# Variants of a minibinder against valyl-tRNA synthetase

The target is valyl-tRNA synthetase from Ectothiorhodospiraceae.

Target sequence: MKMTREYGEGQNIITAYGGGGVQVNQVAHHESVVVLPDQLIPQWPVSRVDDLKLEALEPVLALSPEIVLLGTGPTLRWPPREVLYAIRAQGIGLEVMDTSAACRTYNIVMGEGRRVAAVLLIPG

Starting binder sequence: MEEVIREFERFFRRQLREIPEVGSNDPEQILRDFGTVSKFLIGLLARLFVKEYYPDASPEEQERLAQRLIEAGKKVIEEEYKELVKRLSQ

Predicted starting complex, target first:
């Protein structure tokens, strides 16, 4: 299965994580960012998982991802229970991990042709 | 089914080898990420693999088959972790 790597179809690839940010393709992001294969939501307004509300995720869910990867920052922290439950109730896979692991997982899952959304929290 | 398991093992091993390719070169971070990502990937990829190869099986049978792939994948994780530790120790 060769979805993206032969031609550079303009899919978003996370190329680095560290130094207080995430690099998507050639662009560094030092604030939270949502990455999908064909869309990017920069300067996403939630920096800490404890502040995450479902309303912030509605634009992401409207893009119909099969899987949402929630990168919770430098360490794993669980989001509020109502957020977890609401996403899973829609039949969308939700996985929670620290942001470093989410970046690595996003690239692998995207490379398999799945519609994945990485919601990457970067504490400011 | 035995050939599908072998195909899953080869596929999964390739995915696991990509885990260290992004992020910092900090060996401790790489090993933590390998543990986290591999535990997530094994269940996800096993179930996707079963849906691809056995789309007409009942949900109960698909889950039974996925558990067989997961058991095989656990051994692949152990092997790849040992190789990663060895590589990062040099």
């Amino acid at each position: 299965m060769k979805m993206t790597r032969e031609y550079g179809e303009g899919q978003n690839i996370i190329t680095a994580y560290g130094g207080g940010g995430v690099q998507v393709n050639q662009v560094a992001h030092h604030e939270s960012v949502v990455v999908l294969p064909d869309q990017l939501i920069p300067q996403w307004p939630v920096s800490r998982v404890d502040d995450l509300k479902l309303e912030a995720l509605e634009p992401v869910l409207a893009l119909s991802p099969e899987i949402v990867l929630l990168g919770t920052g430098p360490t794993l922290r669980w989001p509020p229970r109502e957020v977890l439950y609401a996403i899973r109730a829609q039949g969308i896979g939700l996985e929670v991990m620290d942001t470093s692991a989410a970046c690595r997982t996003y690239n692998i899952v995207m490379g398999e042709g799945r519609r994945v959304a990485a919601v990457l929290l970067i504490p400011g | 089914m035995e050939e599908v398991i072998r195909e899953f093992e080869r596929f999964f091993r390739r995915q696991l080898r990509e885990i260290p390719e992004v992020g910092s070169n900090d060996p401790e971070q790489i090993l933590r990420d390998f543990g986290t990502v591999s535990k997530f990937l094994i269940g996800l990829l096993a179930r996707l693999f079963v849906k691809e190869y056995y789309p007409d099986a009942s949900p109960e049978e698909q889950e039974r088959l996925a558990q067989r792939l997961i058991e095989a994948g656990k051994k692949v994780i152990e092997e790849e972790y040992k190789e990663l530790v060895k590589r990062l120790s040099q």

All structures and changes in binding described here come from prediction, not from measurement.

1. What does E21Q/D33E do to the starting binder? The mutant is predicted to bind worse. Binder D33, in helix 2, forms a salt bridge with target R104 and a hydrogen bond with target S100, while loop residue E21 only grazes R104. A longer acid at 33 may fit poorly, but the mutant cannot be placed reliably on the target, and either swap could be responsible.

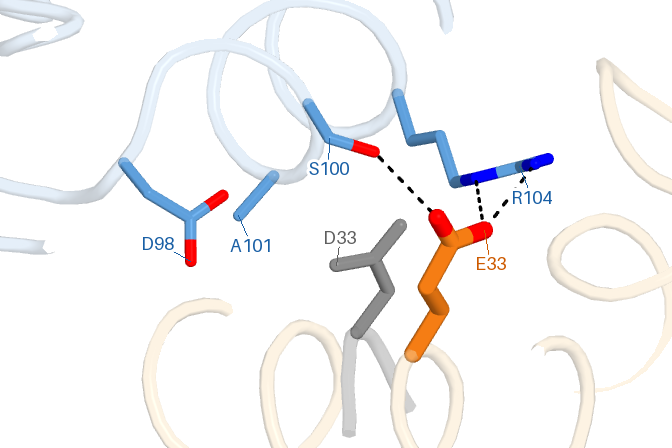
D33E beside target D98, S100, A101 and R104, with the old side chain gray, the new one orange and target residues blue. Only one of the repeated predictions is pictured each time, with dashes for its possible hydrogen bonds; the text goes by what most predictions agree on, which may be fewer bonds.

2. How does D33A/L44V, a pair of swaps in helix 2, compare with the start? It scores far below it. Alanine cannot make the polar contacts of D33, and valine has less reach than L44, which rests against target I67. Both losses may count, though no dependable model of the complex confirms this.

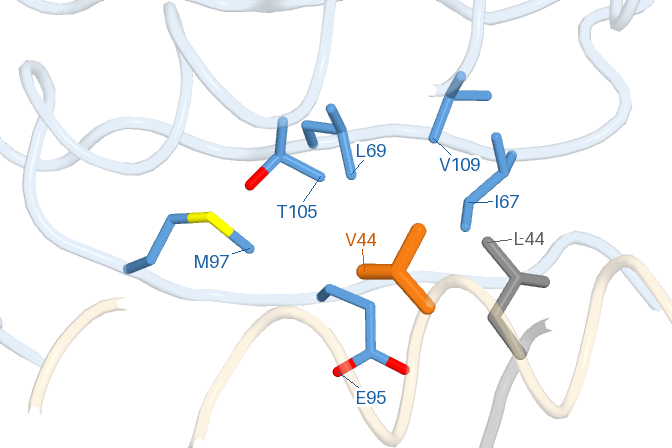
L44V with target I67, L69, M97 and V109.

3. What follows from S24G, in the loop between helices 1 and 2? Predicted binding is about the same, so the start remains the best design so far. Serine and glycine alike only brush target Y17 and R104, suggesting that this side chain contributes little. New contacts from binder F11 and E18 to target M3 and R5 bring no clear benefit.

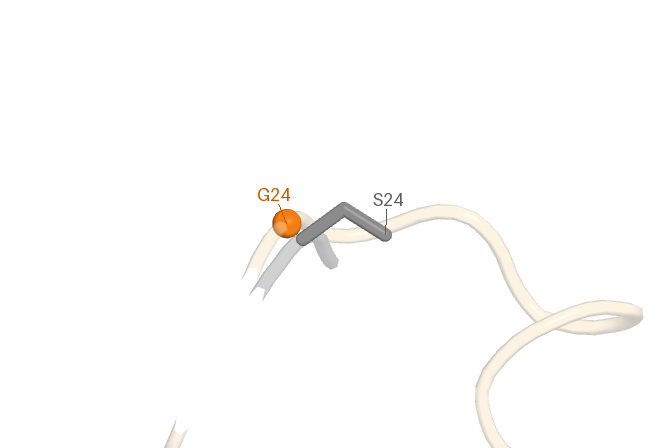
S24G, with no target residue near enough to be drawn.

4. Is I19V/V37N expected to be a stronger or weaker binder? A far weaker one, with no trustworthy bound structure. Binder I19, in helix 1, hydrogen-bonds through its backbone to target R104, and V37, in helix 2, sits against target A101 and T105. Polar asparagine may be costly to bury there, although its effect cannot be separated from that of I19V.

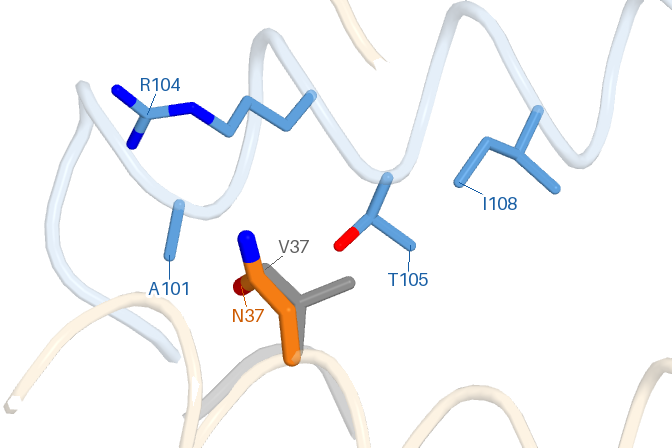
V37N with target A101, R104, T105 and I108.

5. Where does G23S/D33N fall relative to the start? It scores far below, and its position on the target is uncertain. Asparagine resembles D33 in size but lacks the charge that pairs with target R104. Serine may also restrict the binder's loop, where G23 lightly touches target Y17 and R104.

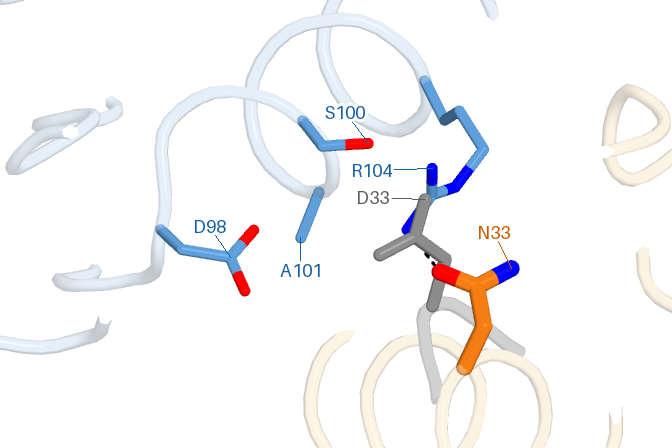
D33N with target D98, S100, A101 and R104.

6. What happens when D33Y/L44W puts two aromatic side chains on helix 2? The modelled interface deteriorates sharply, leaving no reliable placement. Tyrosine gives up the salt bridge to target R104, and tryptophan may be too bulky beside target I67. Either could account for the drop.

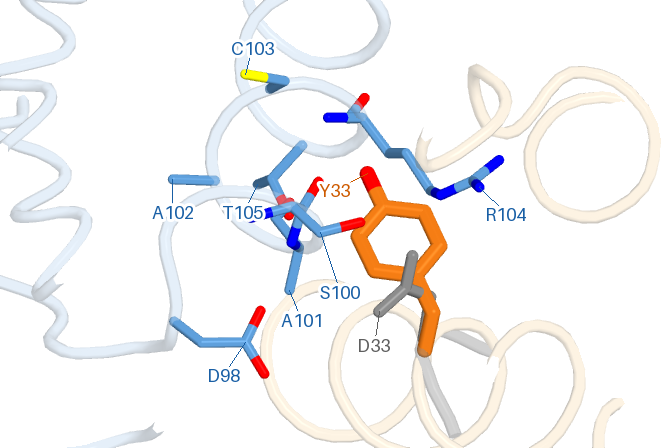
D33Y, with the mutant laid onto the earlier design's pose, near target D98, S100, A101 and R104.

7. How does the single swap F40R fare? It is predicted to bind worse than the start. Binder F40, in helix 2, lies against target E95, M97 and T105. Arginine could in principle pair with E95, but no convincing complex emerges, which suggests that the surface around M97 prefers a nonpolar ring.

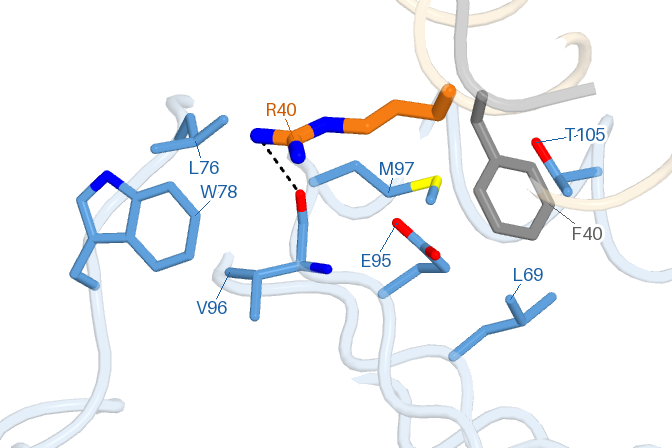
F40R with target L69, E95, M97 and T105.

8. What does L45F, farther along helix 2, change? The modelled interface improves greatly, and this mutant becomes the best design so far. L45 has no consistent contact with the target, whereas F45 settles against target I108 and E112. The larger ring appears to span a gap to the target's helix that leucine leaves open.

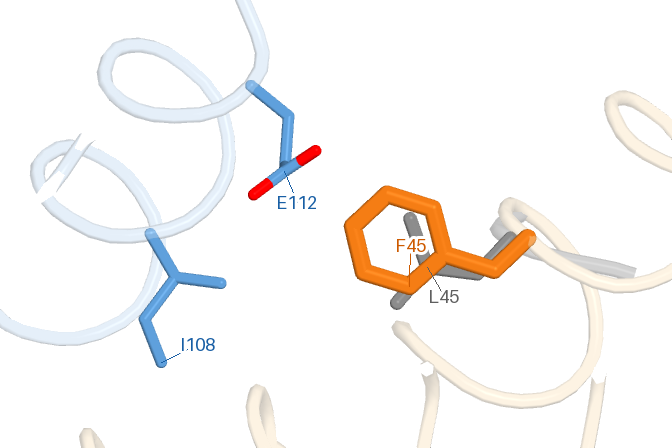
L45F with target I108 and E112.

9. With L45F carried forward, what is the effect of V37S? The mutant scores far below the best design so far. Serine gains a hydrogen bond to target T105 but loses valine's packing against A101 and T105. Binder E18 also leaves target I108, and the backbones of I19 and V22 release target R104. A snug nonpolar fit here seems to support contacts well beyond this position.

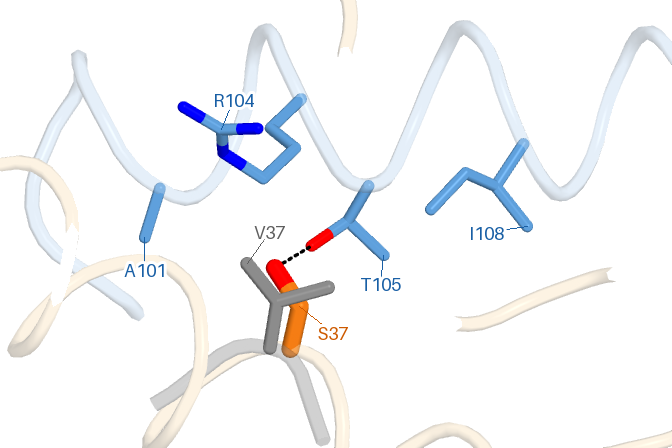
V37S with target A101, R104, T105 and I108.

10. What about Q29A/F40D, both in helix 2? This is expected to be a much weaker binder, and how it would sit is unclear. Binder Q29 only skims target S100 and R104, while F40 contacts target L69, E95, M97 and T105. Replacing that ring with an acid near E95 is the likelier cause, though neither swap is tested alone.

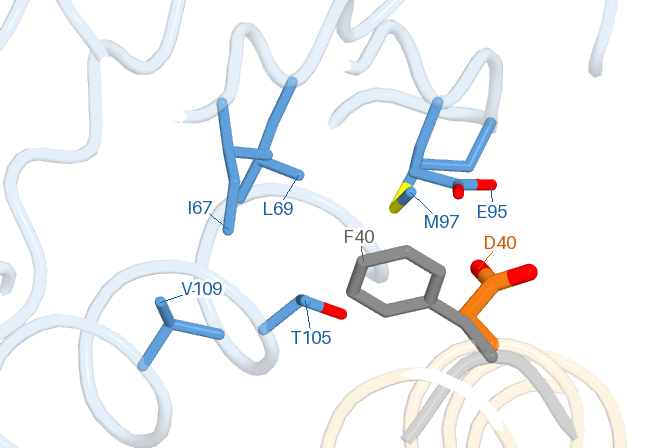
F40D with target I67, L69, E95, M97 and T105.

11. Which way does N25G/L44Y move the prediction? The mutant is predicted to bind better, and both swaps are kept. Like leucine, Y44 lies against target I67 and V109, and loop position 25 makes no lasting target contact before or after. Binder Q15 now reaches target I108, and F40 reaches target I67. The larger ring, a more flexible loop or both may adjust how the binder sits.

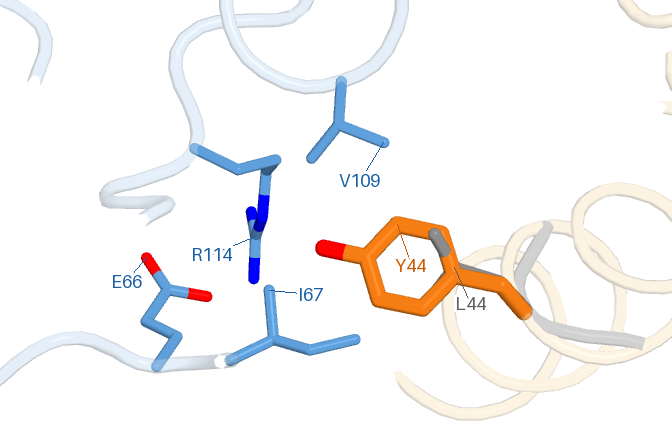
L44Y with target E66, I67, V109 and R114.

12. How does I19F/F45M compare with the best design so far? It scores far below. M45 hardly reaches target I108 and E112, where the ring rested. F19 leans on target R104 but loses isoleucine's backbone hydrogen bond to it and its contact with I108. Binder Q15 and E18 lose packing too, and gains at P20 and V22 apparently do not compensate.

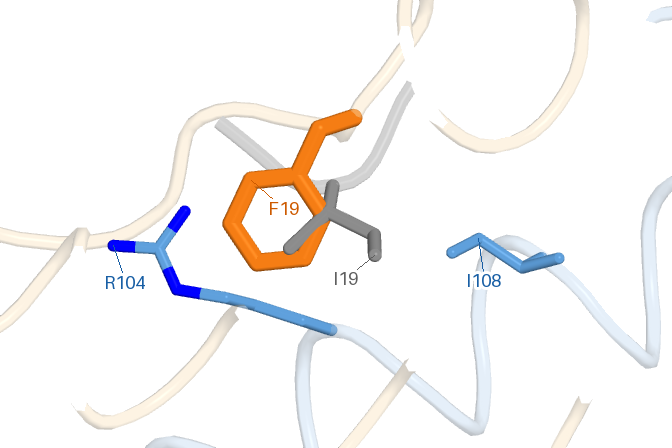
I19F with target R104 and I108.

13. What comes of V22L/V37A, which enlarges one valine and trims another? A weaker binder is expected. In the loop, L22 touches target I14, T15 and R104, but gives up the backbone hydrogen bond to R104 and the contact with N107. A37 loses target A101 and scarcely meets T105. Either set of losses could explain the result.

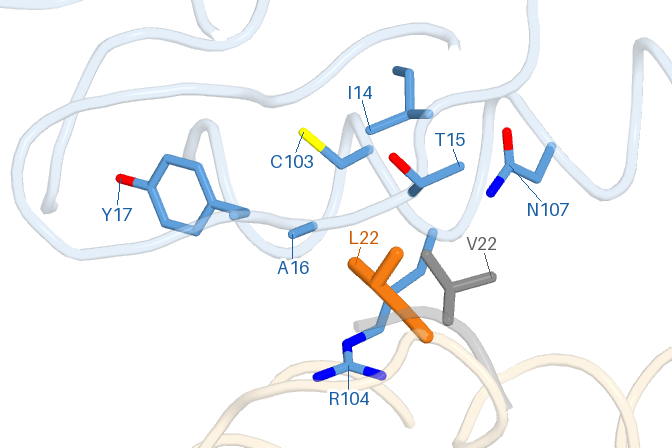
V22L with target I14, T15, R104 and N107.

14. How does the modelled interface respond to I30T/D33K in helix 2? It deteriorates greatly. K33 retains only a contact with target A101, and T30 loses isoleucine's marginal contact with target R104. Binder E21 takes up a salt bridge with R104, while V22 lets go of that residue. Placing a positive charge beside the arginine is probably the main cost, although the pair of swaps leaves this unproven.

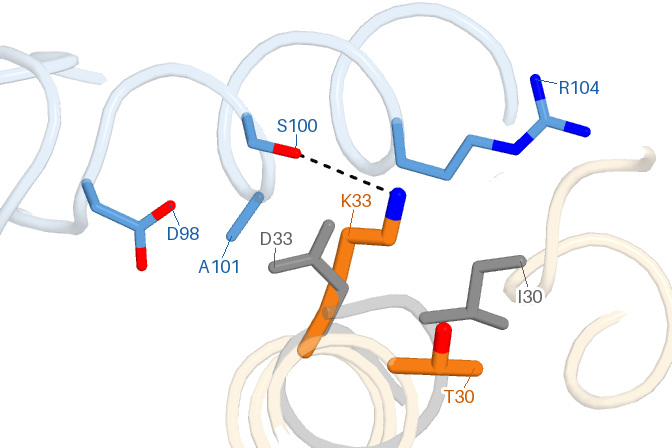
D33K and I30T with target D98, S100, A101 and R104.

15. Does F11M/L48Y score above or below the best design so far? It scores below. In helix 1, F11 rests on target E112, whereas M11 contacts target M3 instead. In helix 2, Y48 keeps leucine's contact with target R114 and adds M3. Touching M3 may be worth less than keeping a ring against E112.

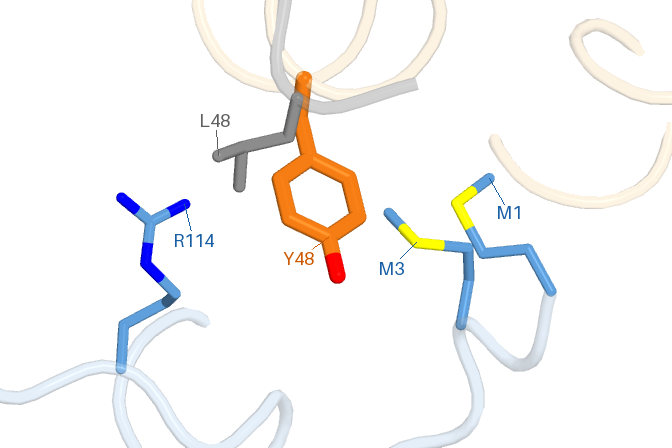
L48Y with target M1, M3 and R114.

16. What does F45V do on its own? The mutant is predicted to bind far worse. Valine loses target I108 and only grazes E112, and neighboring binder Y44 comes away from target I67. New hydrogen bonds from binder S24 to target Y17 and R104 do not make up the difference. As with leucine and methionine, position 45 seems to miss the ring's broad surface.

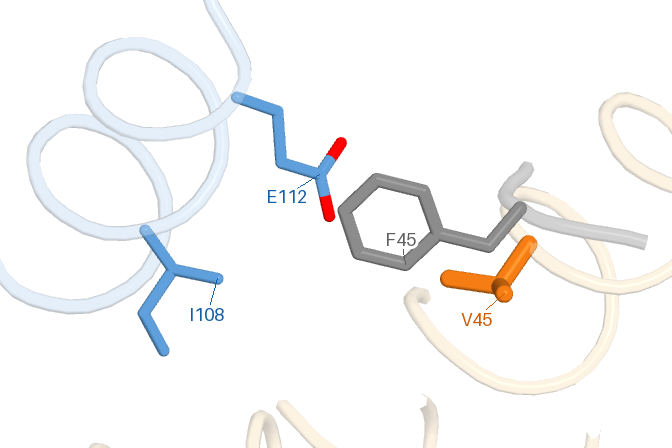
F45V with target I108 and E112.

17. What is the outcome of E18K/S24G? This is expected to be a stronger binder, and it becomes the best design so far. K18, in helix 1, keeps the contact with target I108 and adds a salt bridge to target E112. G24 still makes little contact, but binder G23 gains backbone hydrogen bonds to the target strand at T15 and Y17, and V22 trades target N107 for A16. The neutral result for S24G in mutant 3 points toward the charge reversal, though glycine may help the loop now that G25 is beside it.

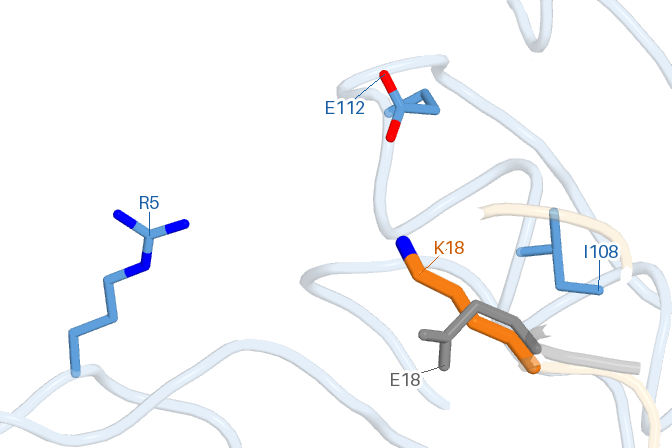
E18K with target R5, I108 and E112.

18. How does D33Y/L48E fare on this background? It scores far below the best design so far. Y33 hydrogen-bonds to target R104 but loses the salt bridge to it and the hydrogen bond to S100. E48 pairs with target R114 and touches M3, while binder F11 and F49 add contacts near the target's N-terminus. Losing the aspartate may outweigh these gains, but L48E could also contribute.

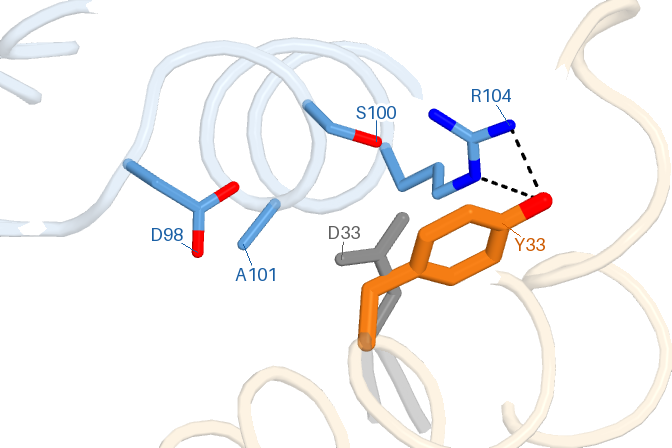
D33Y with target D98, S100, A101 and R104.

The best design overall is mutant 17, which carries E18K/S24G/N25G/L44Y/L45F. It is predicted to bind far better than the start, and its interface is modelled with confidence.

Final binder sequence: MEEVIREFERFFRRQLRKIPEVGGGDPEQILRDFGTVSKFLIGYFARLFVKEYYPDASPEEQERLAQRLIEAGKKVIEEEYKELVKRLSQ

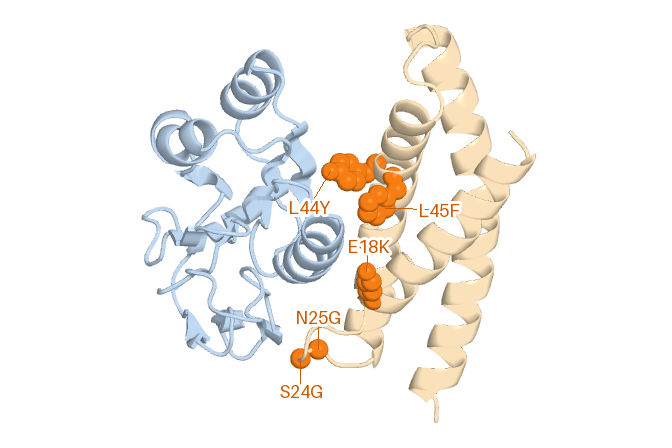
The whole final complex, with the target pale blue, the binder pale orange and side chains that differ from the start as orange spheres.

Against this target, the predictions favor a largely nonpolar face on binder helix 2. Single swaps give the clearest support to phenylalanine at 45 against target I108 and E112, valine at 37 against target A101 and T105, and phenylalanine at 40 on the patch around target M97. Binder T36, L41, Y44 and L48 complete that face.

Around it, the predictions favor complementary charges, with binder D33 at target R104 and binder K18 at target E112, although both preferences rest on paired swaps. Binder F11 and Q15 also engage E112. The backbones of binder I19 and V22 hold target R104, and a glycine-rich loop lies along the target strand at T15 and Y17.

The swaps to avoid, by these predictions, are a nonaromatic residue at binder position 45, a smaller or polar one at 37, and a charged one at 40. Replacing D33 also looks unfavorable: despite its closeness to the like-charged target D98, every mutant without it scores lower.